Designing a minibinder against a Corynebacterium ferric siderophore reductase domain protein

The starting design was a helical minibinder of 70 residues, directed at a ferric siderophore reductase C-terminal domain-containing protein from Corynebacterium. Nothing was assayed: all structures and effects on binding came from computation.

Target sequence: MSLPWASLVADSPRFEQFVFGGSEVTGTDWVPESVRAGAEQFRLPERQLAQLWWYSFGNSVIAPAVHLMVGYEAIPSLDFSAGRVTREGFWCGFHTEQSAESAKAAGAELAESVAPLIDVLGSTFELRPAPLWALTADALRQSALEAGNENFDPVLGVEVARDLIAGLGKGAEVDFSAVVDGEIMAFDPSLGDGCFVFARRMSCCMVYRSPGSGLCTSCPKRPDARREADMIALADSAY

Starting binder sequence: SDEEYQKLLIEAVDLMEDHPDGYDNPELVEILKKLIEVTKDDPKYKDVKPLIAFMLMRHGNYDAAIELLS

Computed backbone of the complex, before any changes:
């Protein structure tokens, strides 16, 4: 059976150019040119532009694949050599017809696929690898949680997030929390589909509760899962 | 202004690099909120607004991200 990319794009048009657009690239020699294609548009020095490029890569390459895992019961392979990485100027995409055995296996494939890209960003733009790996982990985790919330399956979103990170082998530990009826509490699978899930890093919980620390200002208020999906769709229309 | 936009976005990107563990950086959240003010009503920023919104969502600031994209 082919992977349900067409169904994903029909439901989430923001992914269309990332899944089906662009021109195929191979290896890593294309990366500096892709970063530099954003110079006029974003008007950043090259180092910061490369960091933004990697953040954008997570939203355009990683996120659509992770959304298949949560909302569409399909696990695309994240082995870039077995699929198509694409670019259109600064913007990147990914498409594959290969499946992985599990989200954990896909996470491990992603680690191998992005390592040479991270190396090129480091050598060309003097970026440190640890922050780039952290952004990769955040892209996986955030995409899984967003897909869970958007598809009314937050339990699966958390499970896929954990499995992807276990496979990737990078990223800080986080606490998973839920919003239920306007209250924040620790995530528990028994909460079912009636909650909105999000992640906090471990240091936020420990640091902000200790003497001399302020409260965490980024803790979410109770969002409507439909409103979150509408926001993502509106952002997609900007592409 | 473009000068304020550049200063704020450079600061945001540098903070993300300096704090690679991700979430809940109050300084980053304040910078992203200022970026909303600078970018929300000007169509020349249309391509960066989704990236700012996704940064805000990562820090649990969904209301601010919704405002930016609305």
């Amino acid at each position: 059976m082919s992977l349900p990319w067409a169904s994903l794009v029909a439901d989430s048009p923001r992914f269309e150019q990332f899944v089906f657009g662009g021109s195929e690239v191979t290896g890593t020699d294309w990366v500096p040119e892709s970063v530099r294609a954003g110079a006029e548009q974003f008007r950043l020095p090259e180092r910061q532009l490369a960091q933004l490029w990697w953040y954008s890569f997570g939203n355009s390459v990683i996120a659509p694949a992770v959304h298949l895992m949560v909302g569409y019961e399909a696990i695309p392979s994240l082995d870039f050599s077995a699929g198509r990485v694409t670019r259109e100027g600064f913007w990147c995409g990914f498409h594959t017809e290969q499946s992985a055995e599990s989200a954990k296996a896909a996470g491990a494939e992603l680690a191998e696929s992005v390592a040479p890209l991270i190396d090129v960003l480091g050598s060309t733009f003097e970026l440190r690898p640890a922050p780039l790996w952290a952004l990769t982990a955040d892209a996986l985790r955030q995409s899984a949680l967003e897909a869970g919330n958007e598809n009314f399956d937050p339990v699966l979103g958390v499970e896929v997030a954990r499995d992807l990170i276990a496979g990737l082998g990078k990223g800080a530990e986080v606490d998973f929390s839920a919003v239920v009826d306007g209250e924040i509490m620790a995530f528990d699978p028994s909460l079912g589909d009636g909650c909105f899930v999000f992640a906090r890093r471990m240091s936020c919980c420990m640091v902000y509760r200790s003497p001399g620390s302020g409260l965490c200002t980024s803790c979410p208020k109770r969002p409507d899962a439909r409103r979150e999906a509408d926001m993502i769709a509106l952002a997609d229309s900007a592409y | 202004s473009d000068e304020e936009y550049q200063k704020l976005l450079i600061e945001a990107v540098d903070l993300m690099e300096d704090h690679p563990d991700g979430y809940d950086n109050p300084e980053l959240v304040e910078i992203l909120k200022k970026l909303i003010e600078v970018t929300k009503d000007d169509p020349k920023y249309k391509d960066v607004k989704p990236l700012i919104a996704f940064m805000l969502m990562r820090h649990g600031n969904y209301d601010a991200a919704i405002e930016l994209l609305s």

The binder's first helix ran along target residues F42 to Q51 and ended in E17 and D18, which formed salt bridges with target R128. The following loop reached target P131 and R141. Helix 3 lay against target F42 and Y55, and helix 4 against target E228 and M231. Each mutant was made from the best design so far, called the baseline, and compared with it.

1. The mutations were I10→V + R58→H. Binder I10 had rested on target P45 and Q48, and R58 on target Y55. The mutant was predicted to bind much less strongly than the baseline. The binder shifted and H58 gained a hydrogen bond to target D138, but V10 no longer reached target P45. Valine is one carbon shorter than isoleucine, and the lost packing may have outweighed the new bond.

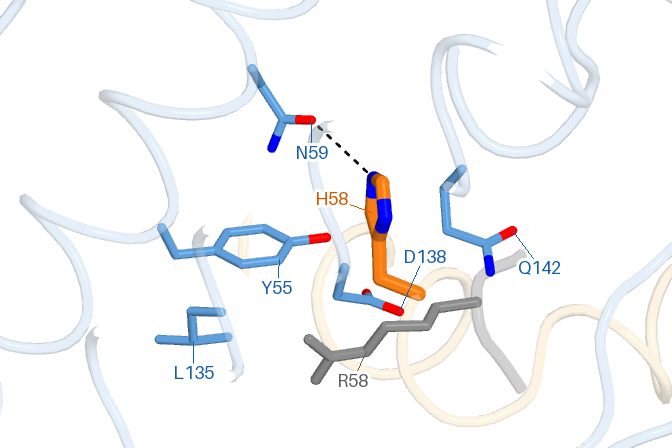
R58→H near target Y55, D138 and Q142, with the old side chain gray, the new one orange and target residues blue. Throughout, dashed lines are the polar contacts of just the one model drawn; only those that persist from model to model count as bonds in the text.

2. In Q6→V + Y23→I + D24→R + V29→I, binder Q6 had hydrogen-bonded to the backbone of target R43. Y23 had bonded to target R141 and lain against V174 and A199 to R201, D24 had grazed target R200 and C204, and V29 had no lasting contact. The substitutions greatly reduced predicted affinity. No reliable bound arrangement emerged, so the cause was unclear, although valine could not have supplied glutamine's side-chain hydrogen bond.

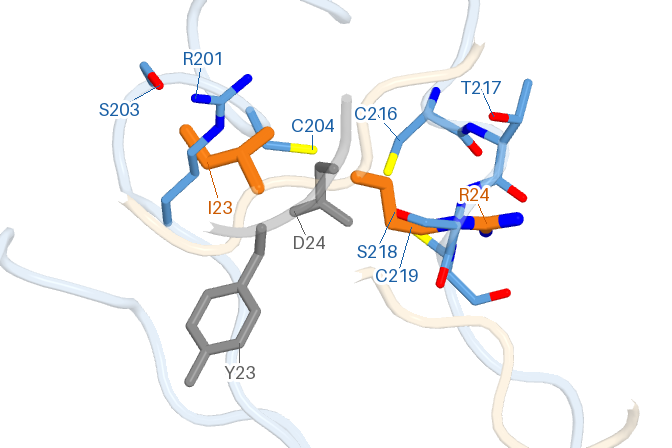
Y23→I and D24→R in an overlay with target R201, C204 and S218.

3. N25→Y + I66→W changed a binder loop residue with no stable contact and an isoleucine lying on target M231. The computed result was weaker binding. Neither new ring settled on the target, suggesting that tryptophan was too bulky to take over isoleucine's place.

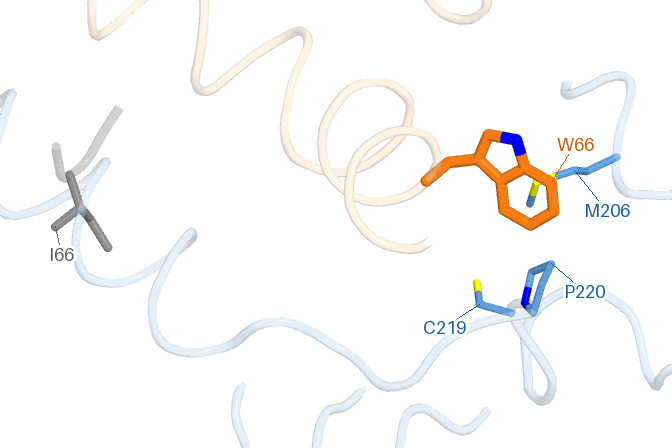
I66→W in an overlay with target M206, C219 and P220.

4. M16→A + D24→S replaced binder residues that had only brushed the target, at Q51 and at R200 and C204 respectively. In the model, this mutant seemed to bind less strongly than the baseline. A16 lost touch, S24 grazed target R227, and the binder moved, giving up a backbone hydrogen bond between its F54 and target Y55. These peripheral residues may have helped position the others.

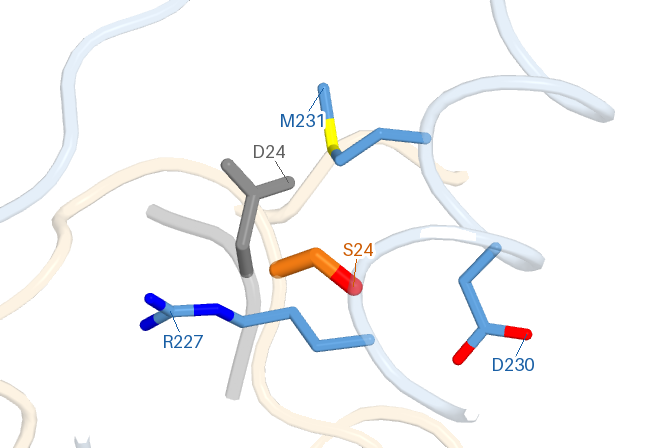
D24→S in an overlay with target R227, D230 and M231.

5. In V13→D + L69→Q, binder V13 had sat against target Q48 and Q51, while L69 had no consistent partner. The pair sharply lowered expected affinity, and the complex could not be modelled with confidence. Burying a charged aspartate in valine's place was a plausible cause, though losing the leucine might also have loosened the binder's fold.

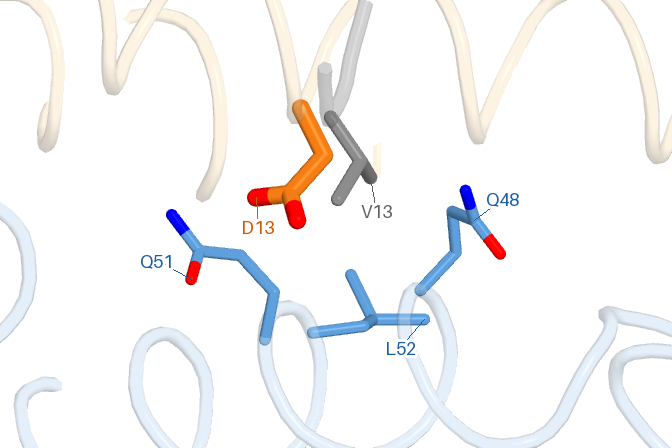
V13→D in an overlay with target Q48, Q51 and L52.

6. R58→F + D63→E altered the binder arginine on target Y55 and an aspartate that stood clear of the target. Weaker binding was predicted. F58 lay against target Y55, L135 and D138, and E63 found no partner. The binder shifted and its loop left target A172 and A199. A nonpolar ring was probably a poor neighbor for the charged D138.

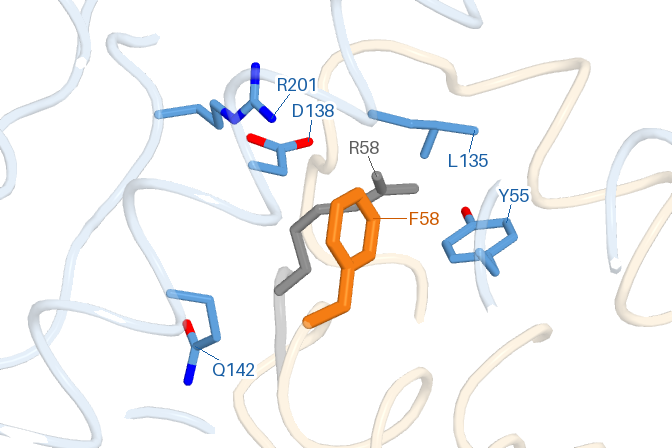
R58→F among target Y55, L135, D138 and Q142.

7. The mutant carried D47→L + R58→H + N61→Q + D63→E. Binder D47 had touched target Q41 and R58 target Y55; the other two had no regular contacts. It appeared from the prediction to bind less strongly than the baseline. The binder shifted, L47 additionally reached target Y239, and H58 hydrogen-bonded to target Y55. These gains did not explain the decline, but every mutant lacking R58 had now fallen behind.

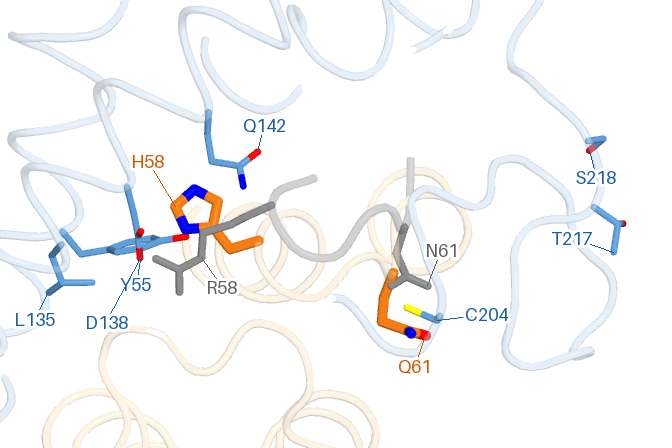
R58→H and N61→Q with target Y55, D138, Q142 and C204.

8. Y23→G + P50→I replaced the binder tyrosine bonded to target R141 and spread over V174 and A199 to R201, along with a proline that skimmed target A238. The substitutions enhanced predicted affinity, and the mutant became the baseline. G23 made only glancing contacts and I50 no stable one, but the binder resettled with P20 on target L135 and D24 on target R227. Glycine may have freed the loop, or removing proline may have steadied helix 3.

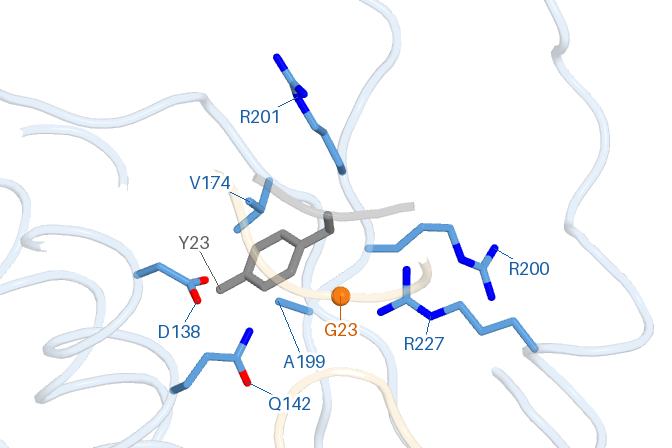
Y23→G near target R141's neighbors D138 and Q142, and A199 to R201.

9. In E30→D + F54→D + M57→R + N61→E, binder E30 had formed a salt bridge with target R226, F54 had leaned on target N59, M57 had grazed target E146, and N61 had been free. The modelled result was tighter binding, and all four mutations were kept. D30 retained the bridge, D54 hydrogen-bonded to target Y55 and N59, and R57 paired with target E146. The unchanged R58 also bridged to target D138. Better polar matching probably outweighed the like charges now facing each other, R57 with target R14 and E61 with target D230.

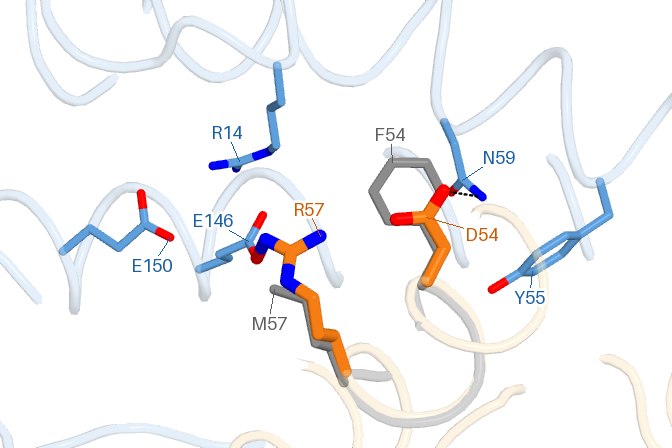
F54→D and M57→R with target R14, Y55, N59 and E146.

10. Y5→V + L9→M changed helix 1, where binder Y5 had lain on target F42 and hydrogen-bonded to its backbone, and L9 had touched target L44. The mutant was expected to bind less strongly than the baseline. M9 still met L44, but V5 merely brushed target R43. Losing tyrosine's ring and hydroxyl was the likelier cause.

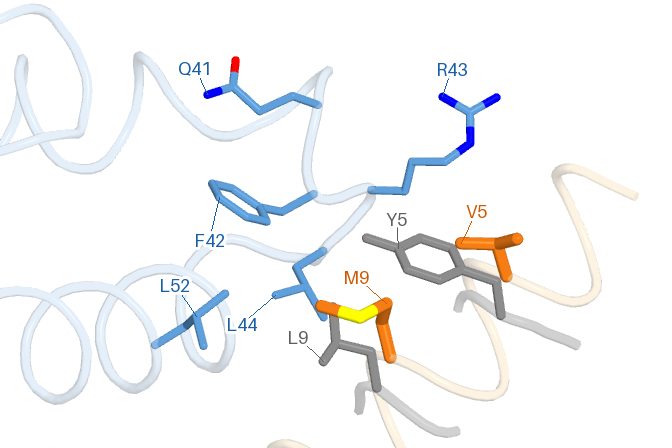
Y5→V and L9→M beside target F42, R43 and L44.

11. The mutations were D2→S + Q6→M + V13→F + Y62→H. Binder D2 and Q6 had held target R43 by a salt bridge and a backbone hydrogen bond, V13 had fitted against target Q48, Q51 and L52, and Y62 against target L234. Computed affinity fell steeply. H62 kept its contact, but both bonds to R43 vanished, F13 lost Q48, and binder P20 left target A134 and L135. Helix 1 had probably been both unfastened and crowded.

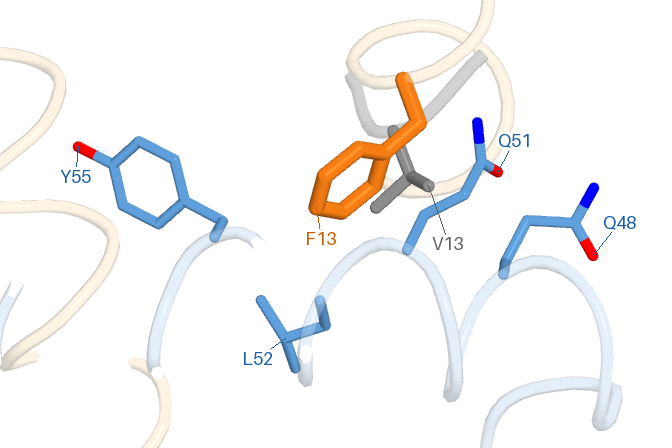
V13→F against target Q48, Q51, L52 and Y55.

12. D2→E + V48→A altered the binder aspartate paired with target R43 and the valine on target F42. The pair produced tighter predicted binding and was carried forward. E2 kept the salt bridge and also lay along R43, while A48 stayed on F42. Binder D47, I50 and A65 gained contacts with target F42, A238 and M231 respectively, although R58 lost its bridge to target D138. Glutamate's reach may have helped, or alanine may have let helix 3 sit closer.

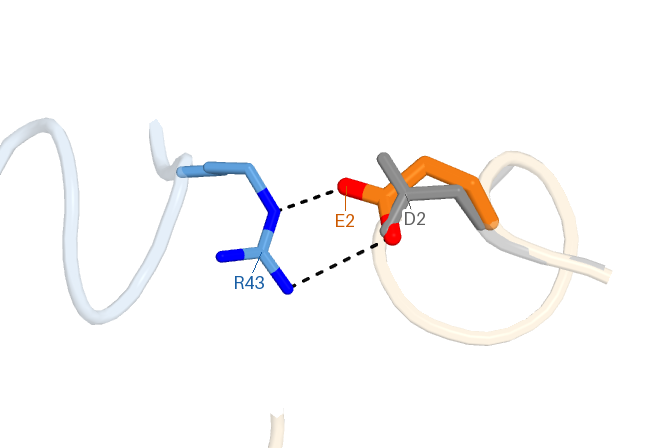
D2→E in an overlay with target R43.

13. In D47→E + L51→Y + D54→E + D63→F, binder D47 had bonded to target Q41 and touched F42 and W91, and L51 had nestled among target F42, L52, S56 and W91. D54 had bonded to target Y55 and N59, and D63 had paired with target R227. The model indicated much weaker binding than the baseline's. Y51 hydrogen-bonded to S56, but the binder shifted, positions 47 and 51 both left W91, and the bonds to N59 and R227 disappeared. Larger side chains apparently disturbed a close fit.

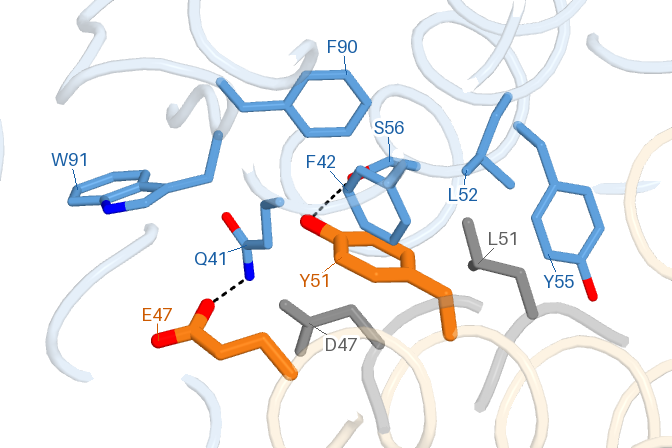
L51→Y and D47→E among target Q41, F42, S56 and W91.

14. D24→V + A48→F replaced binder residues resting on target C204 and F42 respectively. The substitutions greatly reduced modelled affinity. V24 moved to target S218 and F48 stayed on F42, but binder D47 lost F42 and D21 lost its backbone bond to target R141. Since alanine had been part of an improvement, position 48 probably had little room for a ring.

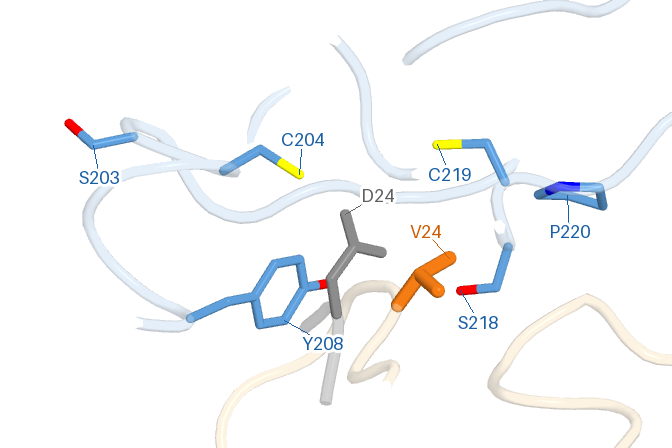
D24→V near target C204 and S218.

15. Y5→V + I10→T combined changes to the binder tyrosine bonded to target F42 and the isoleucine on target P45 and Q48. Far weaker binding was predicted. The binder shifted, V5 had no lasting contact, and T10 kept only Q48. Threonine, like valine in mutant 1, seemed too short for P45, so helix 1 lost support at both sites.

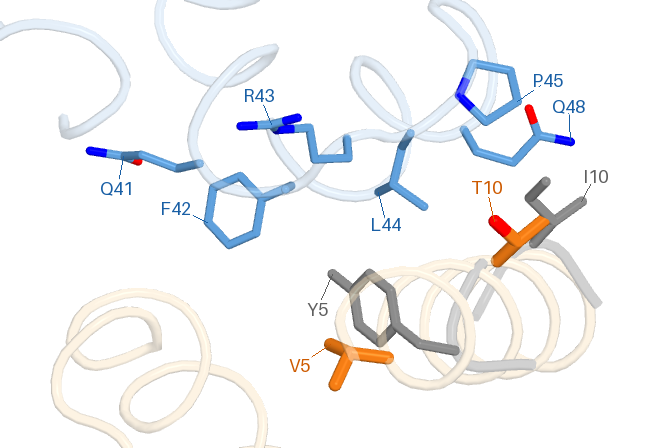
I10→T and Y5→V along target F42, P45 and Q48.

16. The mutant carried M16→F + K44→D + R57→T + I66→F. Binder M16 had touched target Y55, and K44 had skirted target Q41 and R43. R57 had paired with target E146 and lain on M231, and I66 had covered target R227, M231 and L234. Its predicted binding was much weaker than the baseline's. F16 added target L135 and D44 remained marginal, but T57 and F66 both lost hold. Threonine could not replace the salt bridge, and a ring again seemed ill suited to position 66.

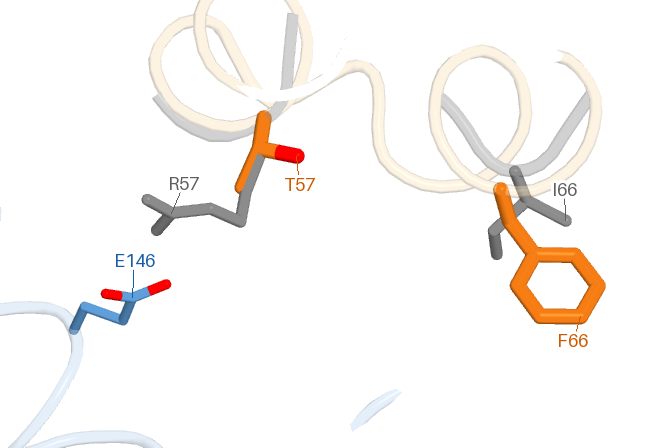
I66→F and R57→T in an overlay with target E146.

17. In I10→F + D21→S + D24→Y + D47→Y, binder I10 had lain on target P45 and Q48, D21 had made backbone hydrogen bonds with target R141 and R201, D24 had touched target C204, and D47 had bonded to target Q41. The substitutions lowered expected affinity. F10 kept its contacts and Y24 moved to target D230 and M231, but the hydrogen bonds at positions 21 and 47 were lost. Aromatic packing apparently did not make up for them.

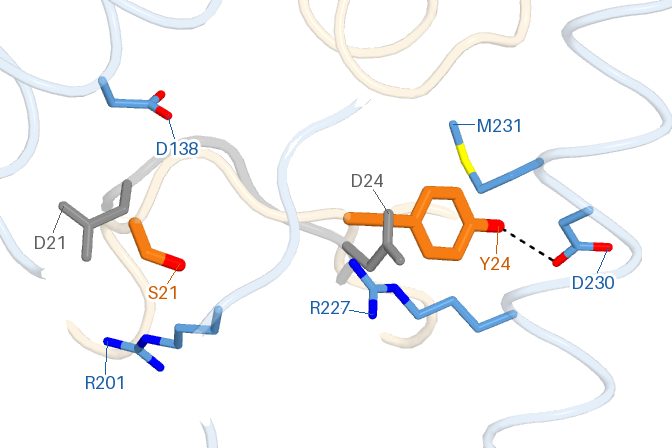
D24→Y and D21→S in an overlay with target D138, R201, D230 and M231.

18. P20→T + E61→A changed the binder proline seated on target P131, A134 and L135, and a glutamate without a fixed partner. The computed outcome was much weaker binding. T20 kept only A134, and A61 grazed target D230. The binder shifted, E17 lost packing against target Q51 and R128, and D21 lost its bond to target R141. Proline's rigid ring had probably both covered this patch and shaped the loop.

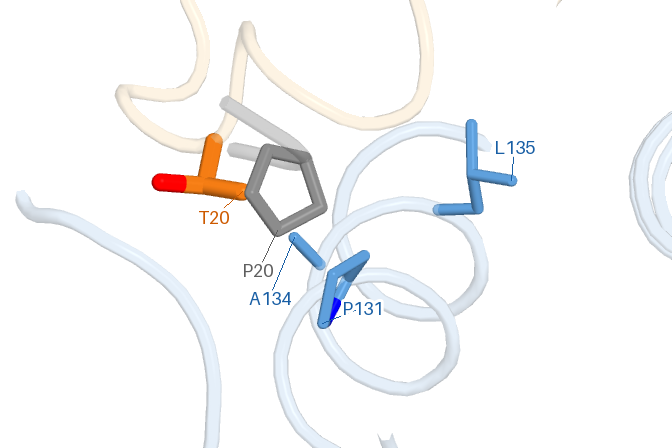
P20→T beside target P131, A134 and L135.

The best design was mutant 12, which accumulated D2→E + Y23→G + E30→D + V48→A + P50→I + F54→D + M57→R + N61→E. It was predicted to bind far more strongly than the starting design, with a confidently modelled interface.

Final binder sequence: SEEEYQKLLIEAVDLMEDHPDGGDNPELVDILKKLIEVTKDDPKYKDAKILIADMLRRHGEYDAAIELLS

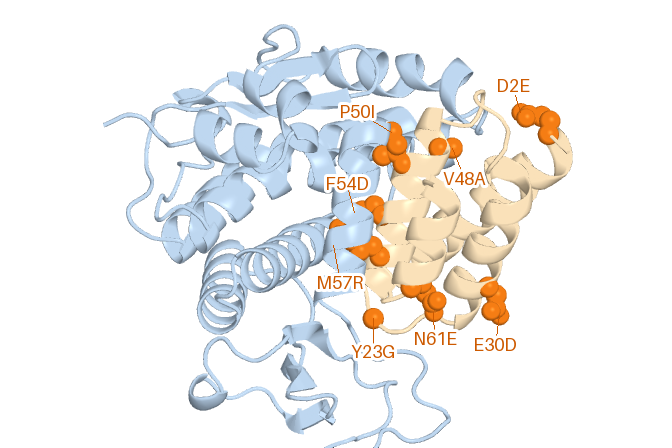
The final complex, with the target pale blue, the binder pale orange and side chains that differ from the start as orange spheres.

Because mutations always came in groups, each position's role remained an inference. On binder helix 1, the predictions favored tyrosine at 5 for target F42, isoleucine at 10 for target P45 and Q48, and a compact nonpolar residue at 13. Glutamate at 2 and glutamine at 6 held target R43, while the untested acids at 17 and 18 paired with target R128. In the loop, the favored designs had proline at 20, aspartates at 21 and 24, and glycine at 23.

On helices 3 and 4, the predictions favored aspartate at 47, alanine at 48 and leucine at 51 around target F42 and W91. They also favored aspartate at 54 for target Y55 and N59, arginines at 57 and 58 near target E146 and Q142, and isoleucine at 66 on target M231 and L234. The changes to avoid were shortening positions 5 and 10, placing a charge at 13, forcing rings into 13, 48, 51 or 66, and giving up established polar bonds at 21, 47, 54 or 57.